Client: The target is a cyclase/dehydrase from Acidimicrobiales.

Target sequence: MITIERRLDVPHPPQQVWDRLADFEAISAWADNVDHSCLLHPGGEVSPVGVGATRRVQVGRRTLVERVVVWDEPQRLAYQIEGLPPVVTSLQNEWRLQSVAAGAGGAGAGGAGAHHTRVTLATTVECGPRPPQKLVARLIARRMAGDSDTMLSGLAHSMKESSHA

Starting minibinder sequence: SALDFLERLARTRSIDSPYNAALILVAFFDIGDEPLSPRLIRILKRVADVFEDDEEFDSDDEEDRELKREFRRRIRRAERRARR

Folding the sequences together gives this model.
């Protein structure tokens, strides 16, 4: 099992970042690596989101199915990812949102009420216990880290545009 | 079959990508003693070089060293069979 993390600080409170992530079917609107997305299964009867919520996403020629397994608003959202080659036995993304001080280490007089969120996207890959399978897991995790950077940048840009509307 | 899958990966995936090379490596470990084409043997030798140059391959790790030895051993065995 291999985990790789990527991080980006955004100048918004965790709840605002959460609200973007929690619109689970809309990931294609801000993640540049996702061509299409739609909700396949809601998580509950009253709310279309929460644990068990399932989306279909298109990344190039690959169709993925992502099912929420952690819904800890506004701090943690995790989902299992399916639709990868059979060599991959488990793939999970976990978003973690941590409130942090604005402008740490610099000209950091934050404005009244300003909050930053440290957004972490952790990708966990399993391909099996054999040495060639462990190597594949490391290489997949490295590829996913590149996709994670794209998703984090897209999230940040989408929130900047919304703030200035 | 396992050989059919391996040949499909080798034909359709660029081994300049360490990810694709890794998929070919895992598939090669799943084949039996079937005869391999000379072209496939050349691709497998390139895959071995890709892994040895990849920063995720740790030459100080005993598991990685054993993987390298076993992968090259299987290639040599396939070469001997191809000469028959």
């Amino acid at each position: 099992m291999i985990t790789i993390e990527r991080r980006l600080d955004v100048p918004h409170p965790p709840q605002q970042v959460w609200d973007r992530l929690a619109d689970f079917e809309a990931i294609s609107a801000w993640a540049d690596n996702v061509d299409h997305s739609c909700l396949l299964h809601p998580g509950g009867e009253v709310s279309p989101v929460g644990v068990g919520a399932t989306r279909r996403v298109q990344v190039g020629r690959r169709t993925l199915v992502e099912r929420v397994v952690v819904w800890d608003e506004p701090q943690r959202l995790a989902y299992q990812i399916e639709g990868l080659p059979p060599v991959v036995t488990s793939l999970q993304n976990e978003w973690r949102l941590q409130s942090v001080a604005a402008g740490a280490g610099g000209a950091g007089a934050g404005g009244a009420g300003a909050h930053h969120t440290r957004v972490t996207l952790a990708t966990t890959v399993e391909c099996g216990p054999r040495p060639p399978q462990k190597l594949v897991a490391r290489l997949i995790a490295r590829r996913m880290a590149g996709d994670s950077d794209t998703m984090l940048s897209g999230l940040a840009h989408s929130m900047k545009e919304s703030s200035h509307a | 079959s396992a050989l059919d899958f391996l040949e499909r990966l080798a034909r359709t995936r660029s081994i300049d990508s360490p990810y694709n090379a890794a998929l070919i490596l895992v598939a090669f470990f799943d084949i039996g003693d079937e005869p391999l084409s000379p072209r496939l043997i050349r691709i497998l030798k390139r895959v071995a070089d890709v892994f040895e140059d990849d920063e995720e391959f740790d030459s100080d790790d005993e598991e990685d060293r054993e993987l390298k030895r076993e992968f090259r051993r299987r290639i040599r065995r396939a070469e001997r069979r191809a000469r028959r």

Consultant: Every structure and binding change here is a computational prediction, not an experimental observation.

Client: The first variant gives the binder serine in place of Asp30, valine in place of Phe51 and glutamate in place of Asp64. What happens?

Consultant: Asp30 and Asp64 form salt bridges with the target's Arg130 and Arg138, respectively, while Phe51 rests against its Leu139. Computed binding goes down, so the starting design stays. No reliable bound arrangement emerges, and the loss cannot be assigned to any one swap.

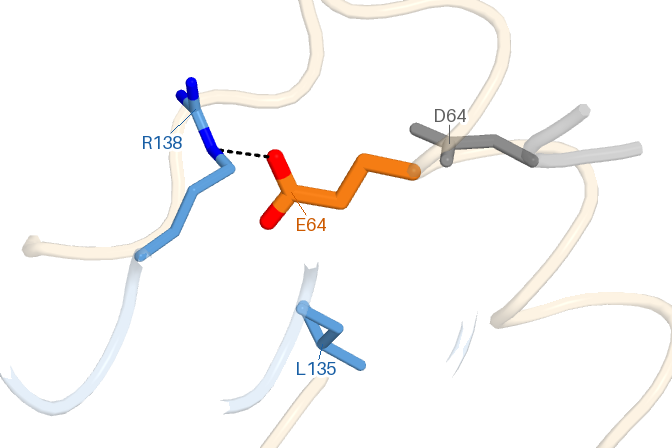
Glutamate in place of Asp64 near target Leu135 and Arg138, with the old side chain gray, the new one orange and target residues blue. These views use one predicted model apiece and draw its polar contacts as dashes; a bond that most other predictions lack is treated as absent in the text.

Client: What about valine in place of Ala22, with alanine in place of Val50?

Consultant: Ala22, in the binder's second helix, sits against target Val136; Val50, in the third, has no lasting target contact. The calculation disfavors the pair. The binder's placement is uncertain, but branched valine may be too bulky where alanine fits.

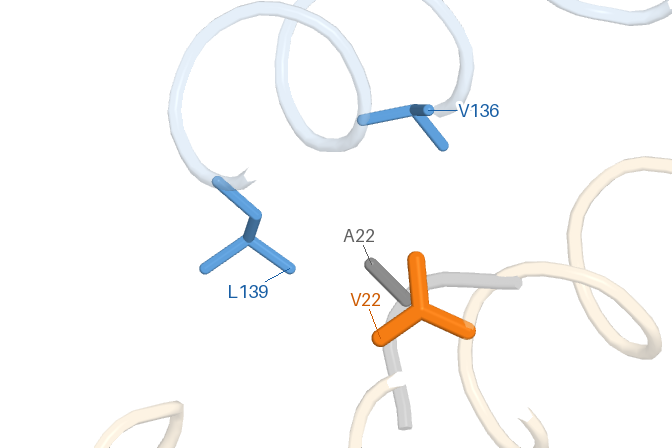
Valine in place of Ala22, beside target Val136 and Leu139.

Client: And phenylalanine in place of Ala22, tryptophan in place of Glu63 and glutamate in place of Asp64?

Consultant: Ala22 meets target Val136, while Glu63 and Asp64, in the fourth helix, pair with target Lys134 and Arg138. Computed binding falls below that of the start, with no dependable pose. Crowding or disrupted charge pairing could be responsible.

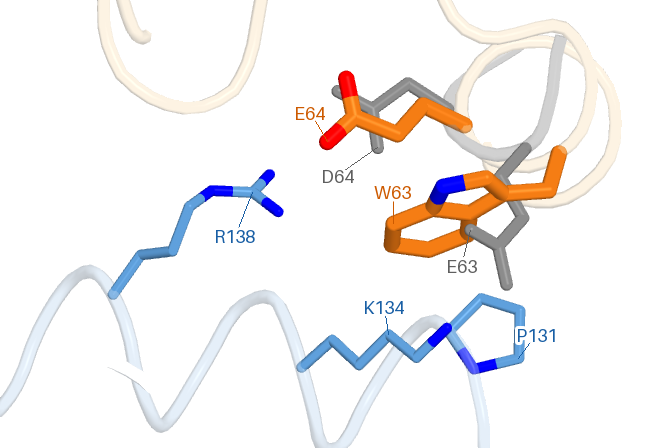
Tryptophan in place of Glu63 and glutamate in place of Asp64, laid onto the earlier design's pose near target Pro131, Lys134 and Arg138.

Client: How does phenylalanine in place of Arg13 fare alongside aspartate in place of Val26?

Consultant: Arg13, in a binder loop, lies near the similarly charged target Arg62, and Val26 touches target Val87 and Val136. Computed binding is about the same, so neither swap is kept. Asp26 forms a salt bridge with target Arg130 and binder Phe57 reaches target Leu139, but binder Glu56 loses its bridge to target Arg142. The gains and losses may cancel.

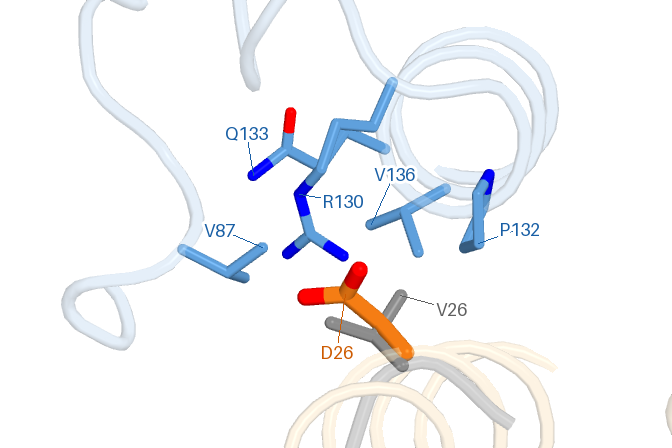
Aspartate in place of Val26, among target Val87, Arg130, Pro132, Gln133 and Val136.

Client: What does asparagine in place of Leu25 do?

Consultant: Leu25, in the second helix, leans on target Pro132. The calculation disfavors this swap. There is no trustworthy pose to inspect, though a polar amide is probably a poorer partner than leucine for proline's nonpolar ring.

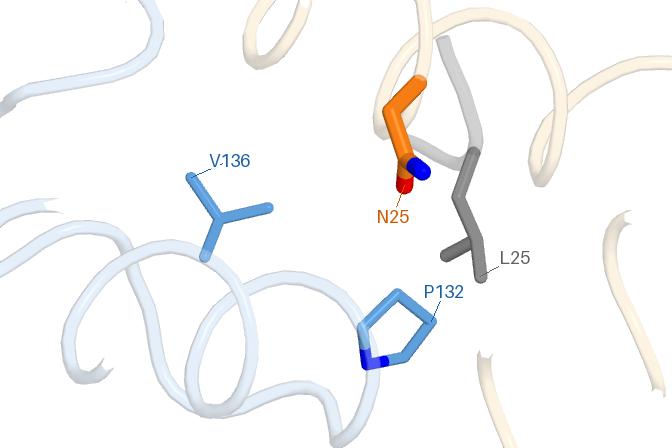
Asparagine in place of Leu25, near target Pro132 and Val136.

Client: And tyrosine in place of Phe5?

Consultant: Phe5, in the first helix, makes no consistent contact with the target. Computed binding goes up, making this the best design so far. Tyr5 lies against target Pro86, and binder Tyr19 gains contact with target Arg143. The added hydroxyl may help the ring settle against the target's loop.

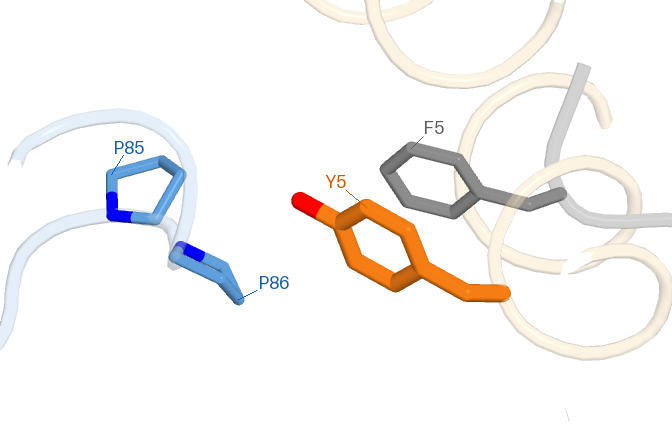
Tyrosine in place of Phe5, beside target Pro85 and Pro86.

Client: With Tyr5 kept, what about isoleucine in place of Glu56?

Consultant: In this design, the loop residue Glu56 bridges to target Arg138 and touches target Leu139. The calculation favors the swap, and it carries forward. Ile56 has a backbone hydrogen bond with target Arg138, and binder Glu55 gains one with target Arg142. The benefit may come from how the loop sits rather than from isoleucine's own contacts.

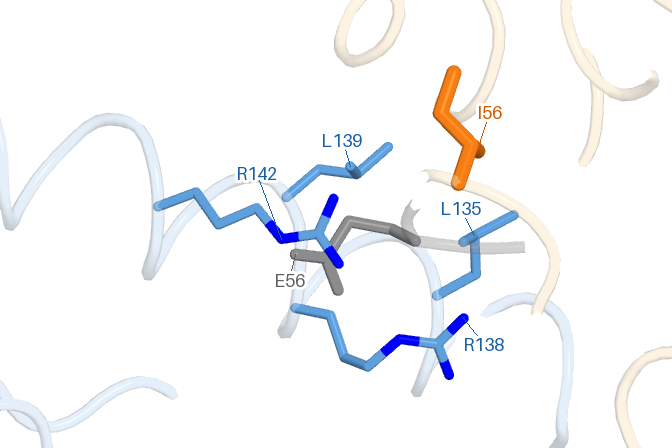
Isoleucine in place of Glu56, with target Leu135, Arg138, Leu139 and Arg142.

Client: What if the binder has phenylalanine in place of Tyr5 and tyrosine in place of Val26?

Consultant: Tyr5 touches target Pro86, and Val26 nestles among target Val87, Pro132 and Val136. Computed binding goes down. Phe5 loses the proline contact, while Tyr26 trades target Val136 for Gln133. Undoing the earlier gain could explain the decline, so the effect of the larger ring at position 26 is unclear.

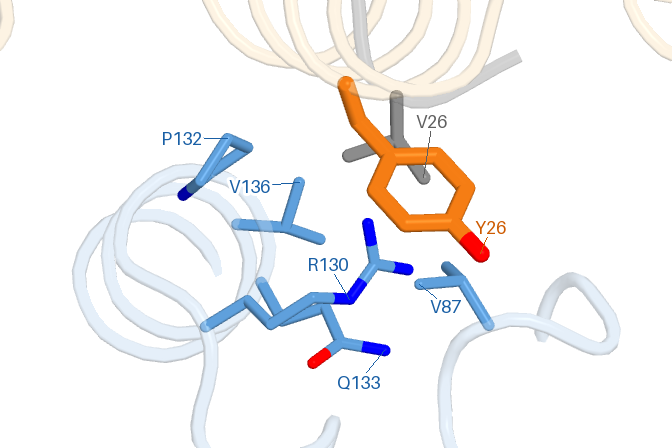
Tyrosine in place of Val26, among target Val87, Arg130, Pro132, Gln133 and Val136.

Client: How about proline in place of Glu55?

Consultant: Glu55 has that backbone hydrogen bond with target Arg142. This variant is disfavored by the calculation. Pro55 makes no lasting contact, although binder Phe57 picks up target Leu139. Proline restricts the backbone and lacks an amide hydrogen, either of which might disturb the loop.

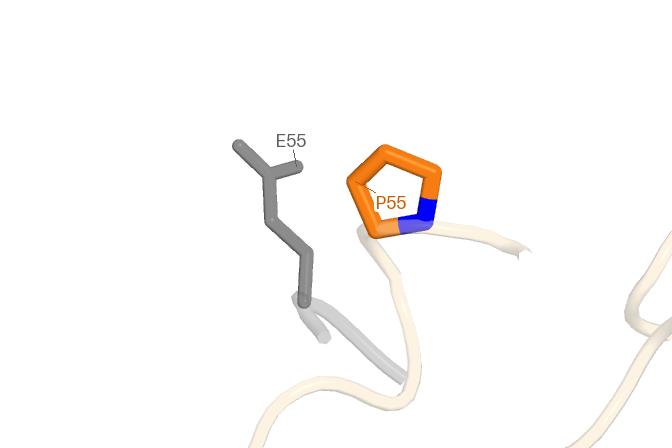
Proline in place of Glu55, with no target residue close enough to be drawn.

Client: And asparagine in place of Glu63?

Consultant: Glu63 lies against target Pro131 and forms a salt bridge with target Lys134. Computed binding drops sharply. Asn63 holds neither partner, and binder Tyr5 leaves target Pro86, though binder Leu23 gains target Val87. The site seems to need glutamate's charge, its reach, or both.

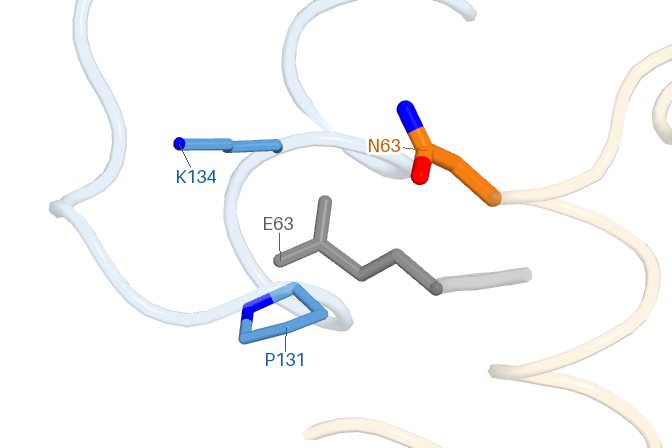
Asparagine in place of Glu63, near target Pro131 and Lys134.

Client: What comes of tyrosine in place of Phe51?

Consultant: Phe51, in the third helix, touches target Leu135 in the best design so far. The calculation strongly disfavors the swap. Tyr51 loses that contact, and binder Ile56 meets the leucine instead. A hydroxyl is probably hard to accommodate in this nonpolar spot.

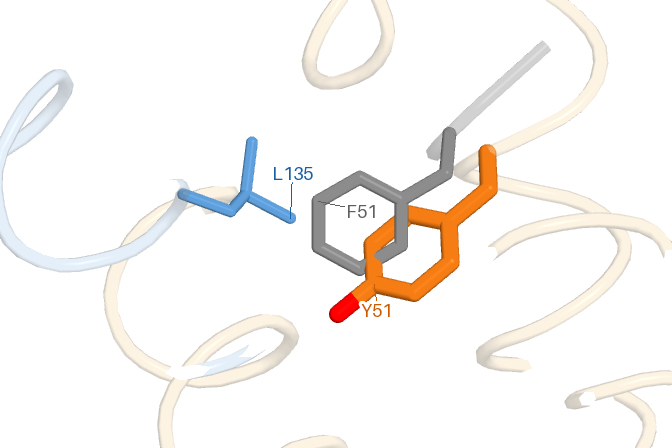
Tyrosine in place of Phe51, near target Leu135.

Client: What about leucine in place of Arg13?

Consultant: Here Arg13 only grazes target Pro85. Computed binding is essentially unchanged, so arginine stays. Leu13 finds no steady partner, while binder Ile56 gains contact with target Leu135. Removing this positive charge apparently matters little on its own.

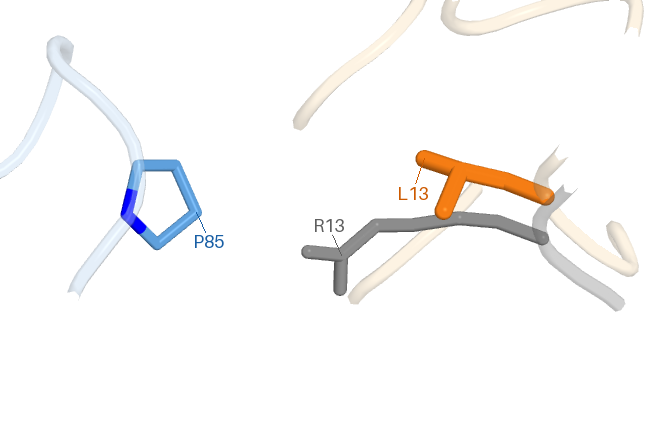
Leucine in place of Arg13, near target Pro85.

Client: And glutamine in place of Ser17?

Consultant: Ser17, in a binder loop, just brushes target Arg143. Computed binding goes down. Gln17 makes no persistent contact, and binder Tyr5 loses target Pro86. A shift in the binder's seating is possible, but the local contacts do not explain the result.

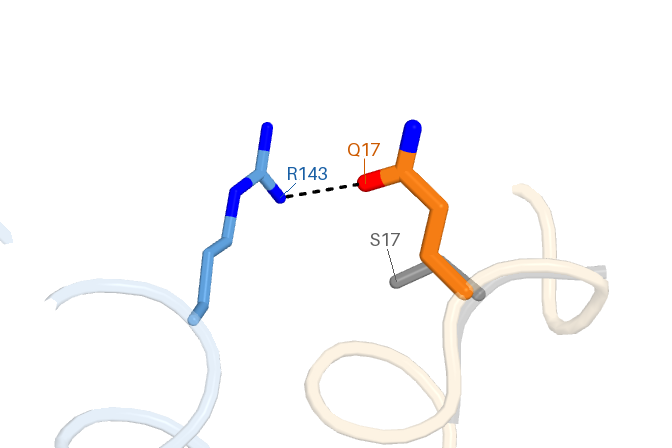
Glutamine in place of Ser17, near target Arg143.

Client: How does valine in place of Asp64 fare?

Consultant: Asp64 forms a salt bridge with target Arg138. Computed binding falls steeply, and the binder can no longer be placed with confidence. Losing the charge pair is the likely cause. Both variants with glutamate here are also disfavored, so length may matter too, although each carries other swaps.

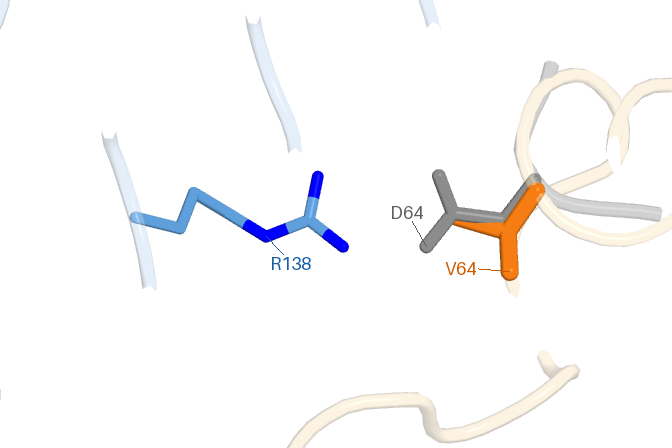
Valine in place of Asp64, laid onto the earlier design's pose beside target Arg138.

Client: What about leucine in place of Phe51, glutamate in place of Ile56 and methionine in place of Lys68?

Consultant: Phe51 touches target Leu135, Ile56 has its backbone hydrogen bond with target Arg138, and Lys68, in the fourth helix, has no regular target partner. Computed binding goes up, and all three swaps carry forward.

Leu51 keeps the leucine contact, and Met68 stays unengaged. The restored Glu56 keeps the backbone bond, adds a salt bridge to the same arginine and touches target Leu139 and Arg142. Binder Pro18 gains target Leu139 and binder Asp54 bridges to target Arg142, while binder Glu55 and Phe57 lose their contacts with target Arg142 and Leu135. Glutamate may suit the loop better in this new setting, but no swap can take individual credit.

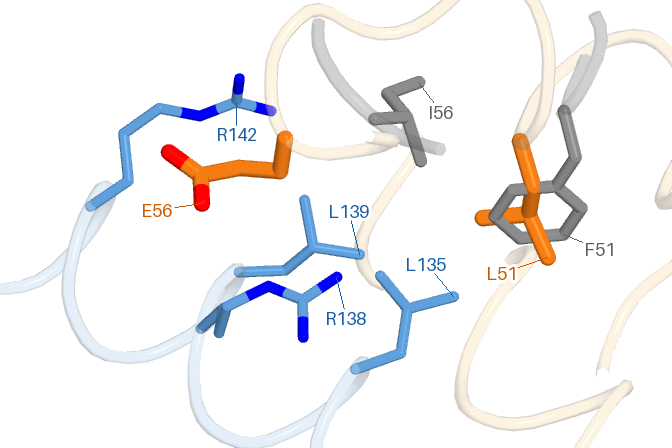
Glutamate in place of Ile56 and leucine in place of Phe51, with target Leu135, Arg138, Leu139 and Arg142.

Client: And phenylalanine in place of Arg13, with glutamate in place of Tyr19?

Consultant: Arg13 sits near the positive target Arg62, and Tyr19, in the second helix, rests on target Ile140. The calculation favors the pair, giving a new best design so far. Glu19 lies along target Leu139 and Arg143, forming a salt bridge with the latter, while Phe13 only skims target Arg62. Binder Asn20 gains a hydrogen bond to that Arg62, and binder Leu23 meets target Val136. Since earlier variants at position 13 change little, the new salt bridge is the likelier contributor.

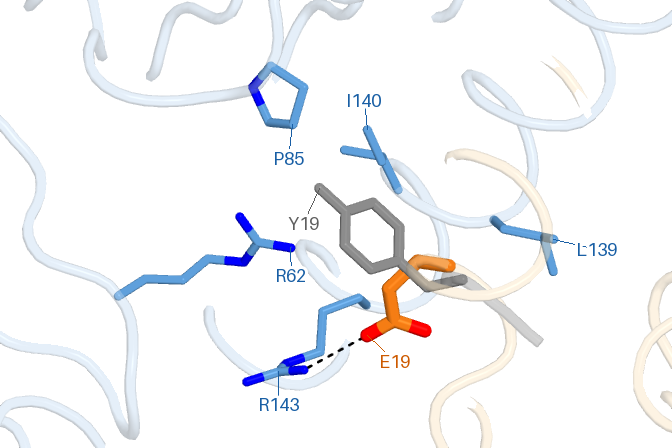
Glutamate in place of Tyr19, with target Arg62, Pro85, Leu139, Ile140 and Arg143.

Client: What does serine in place of Glu19 do?

Consultant: Glu19 touches target Leu139 and pairs with target Arg143. Computed binding goes down, so glutamate stays. Ser19 keeps the leucine contact but loses the arginine, which supports a role for the longer, charged side chain.

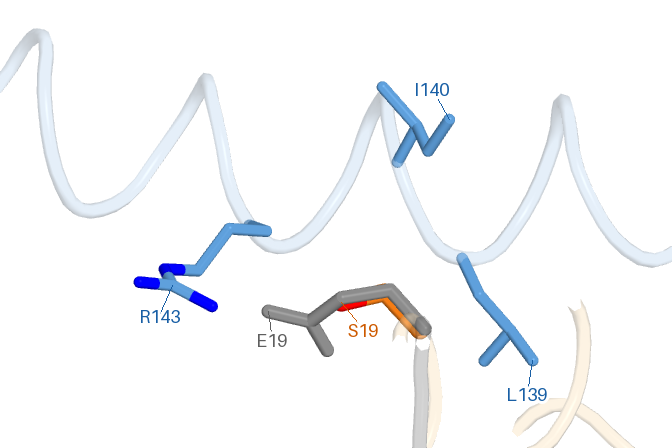
Serine in place of Glu19, near target Leu139, Ile140 and Arg143.

Client: Which design is best overall?

Consultant: The one that differs from the start by Tyr5, Phe13, Glu19, Leu51 and Met68. Its computed binding is far better, and its interface is predicted with confidence.

Final sequence: SALDYLERLARTFSIDSPENAALILVAFFDIGDEPLSPRLIRILKRVADVLEDDEEFDSDDEEDRELMREFRRRIRRAERRARR

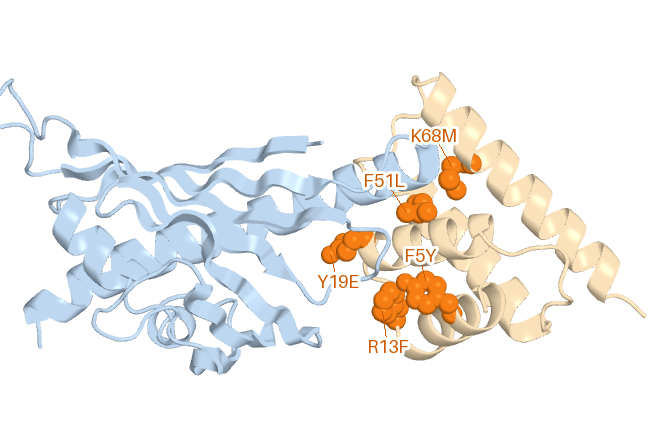
The whole final complex, with the target pale blue, the binder pale orange and side chains that differ from the start as orange spheres.

Client: So what does this target want from a binder?

Consultant: The predictions favor a nonpolar center flanked by acidic side chains. The binder's Pro18, Ala22, Leu23, Leu25, Val26, Phe29, Leu51 and Leu67 cover the target's helical Pro131, Pro132, Leu135, Val136 and Leu139, plus its loop residues Pro85 and Val87. Around them, binder Glu63 pairs with target Lys134, binder Asp64 and Glu56 with target Arg138, binder Asp54 with target Arg142, and binder Glu19 with target Arg143. Tyrosine is favored at binder position 5, though it is not among the final contacts, and position 56 accepts isoleucine or glutamate depending on its surroundings.

The predictions argue most strongly against neutral replacements for binder Glu63 or Asp64 and against tyrosine at 51. They also disfavor asparagine at 25, proline at 55, glutamine at 17, serine at 19 and, less certainly, side chains larger than alanine at 22.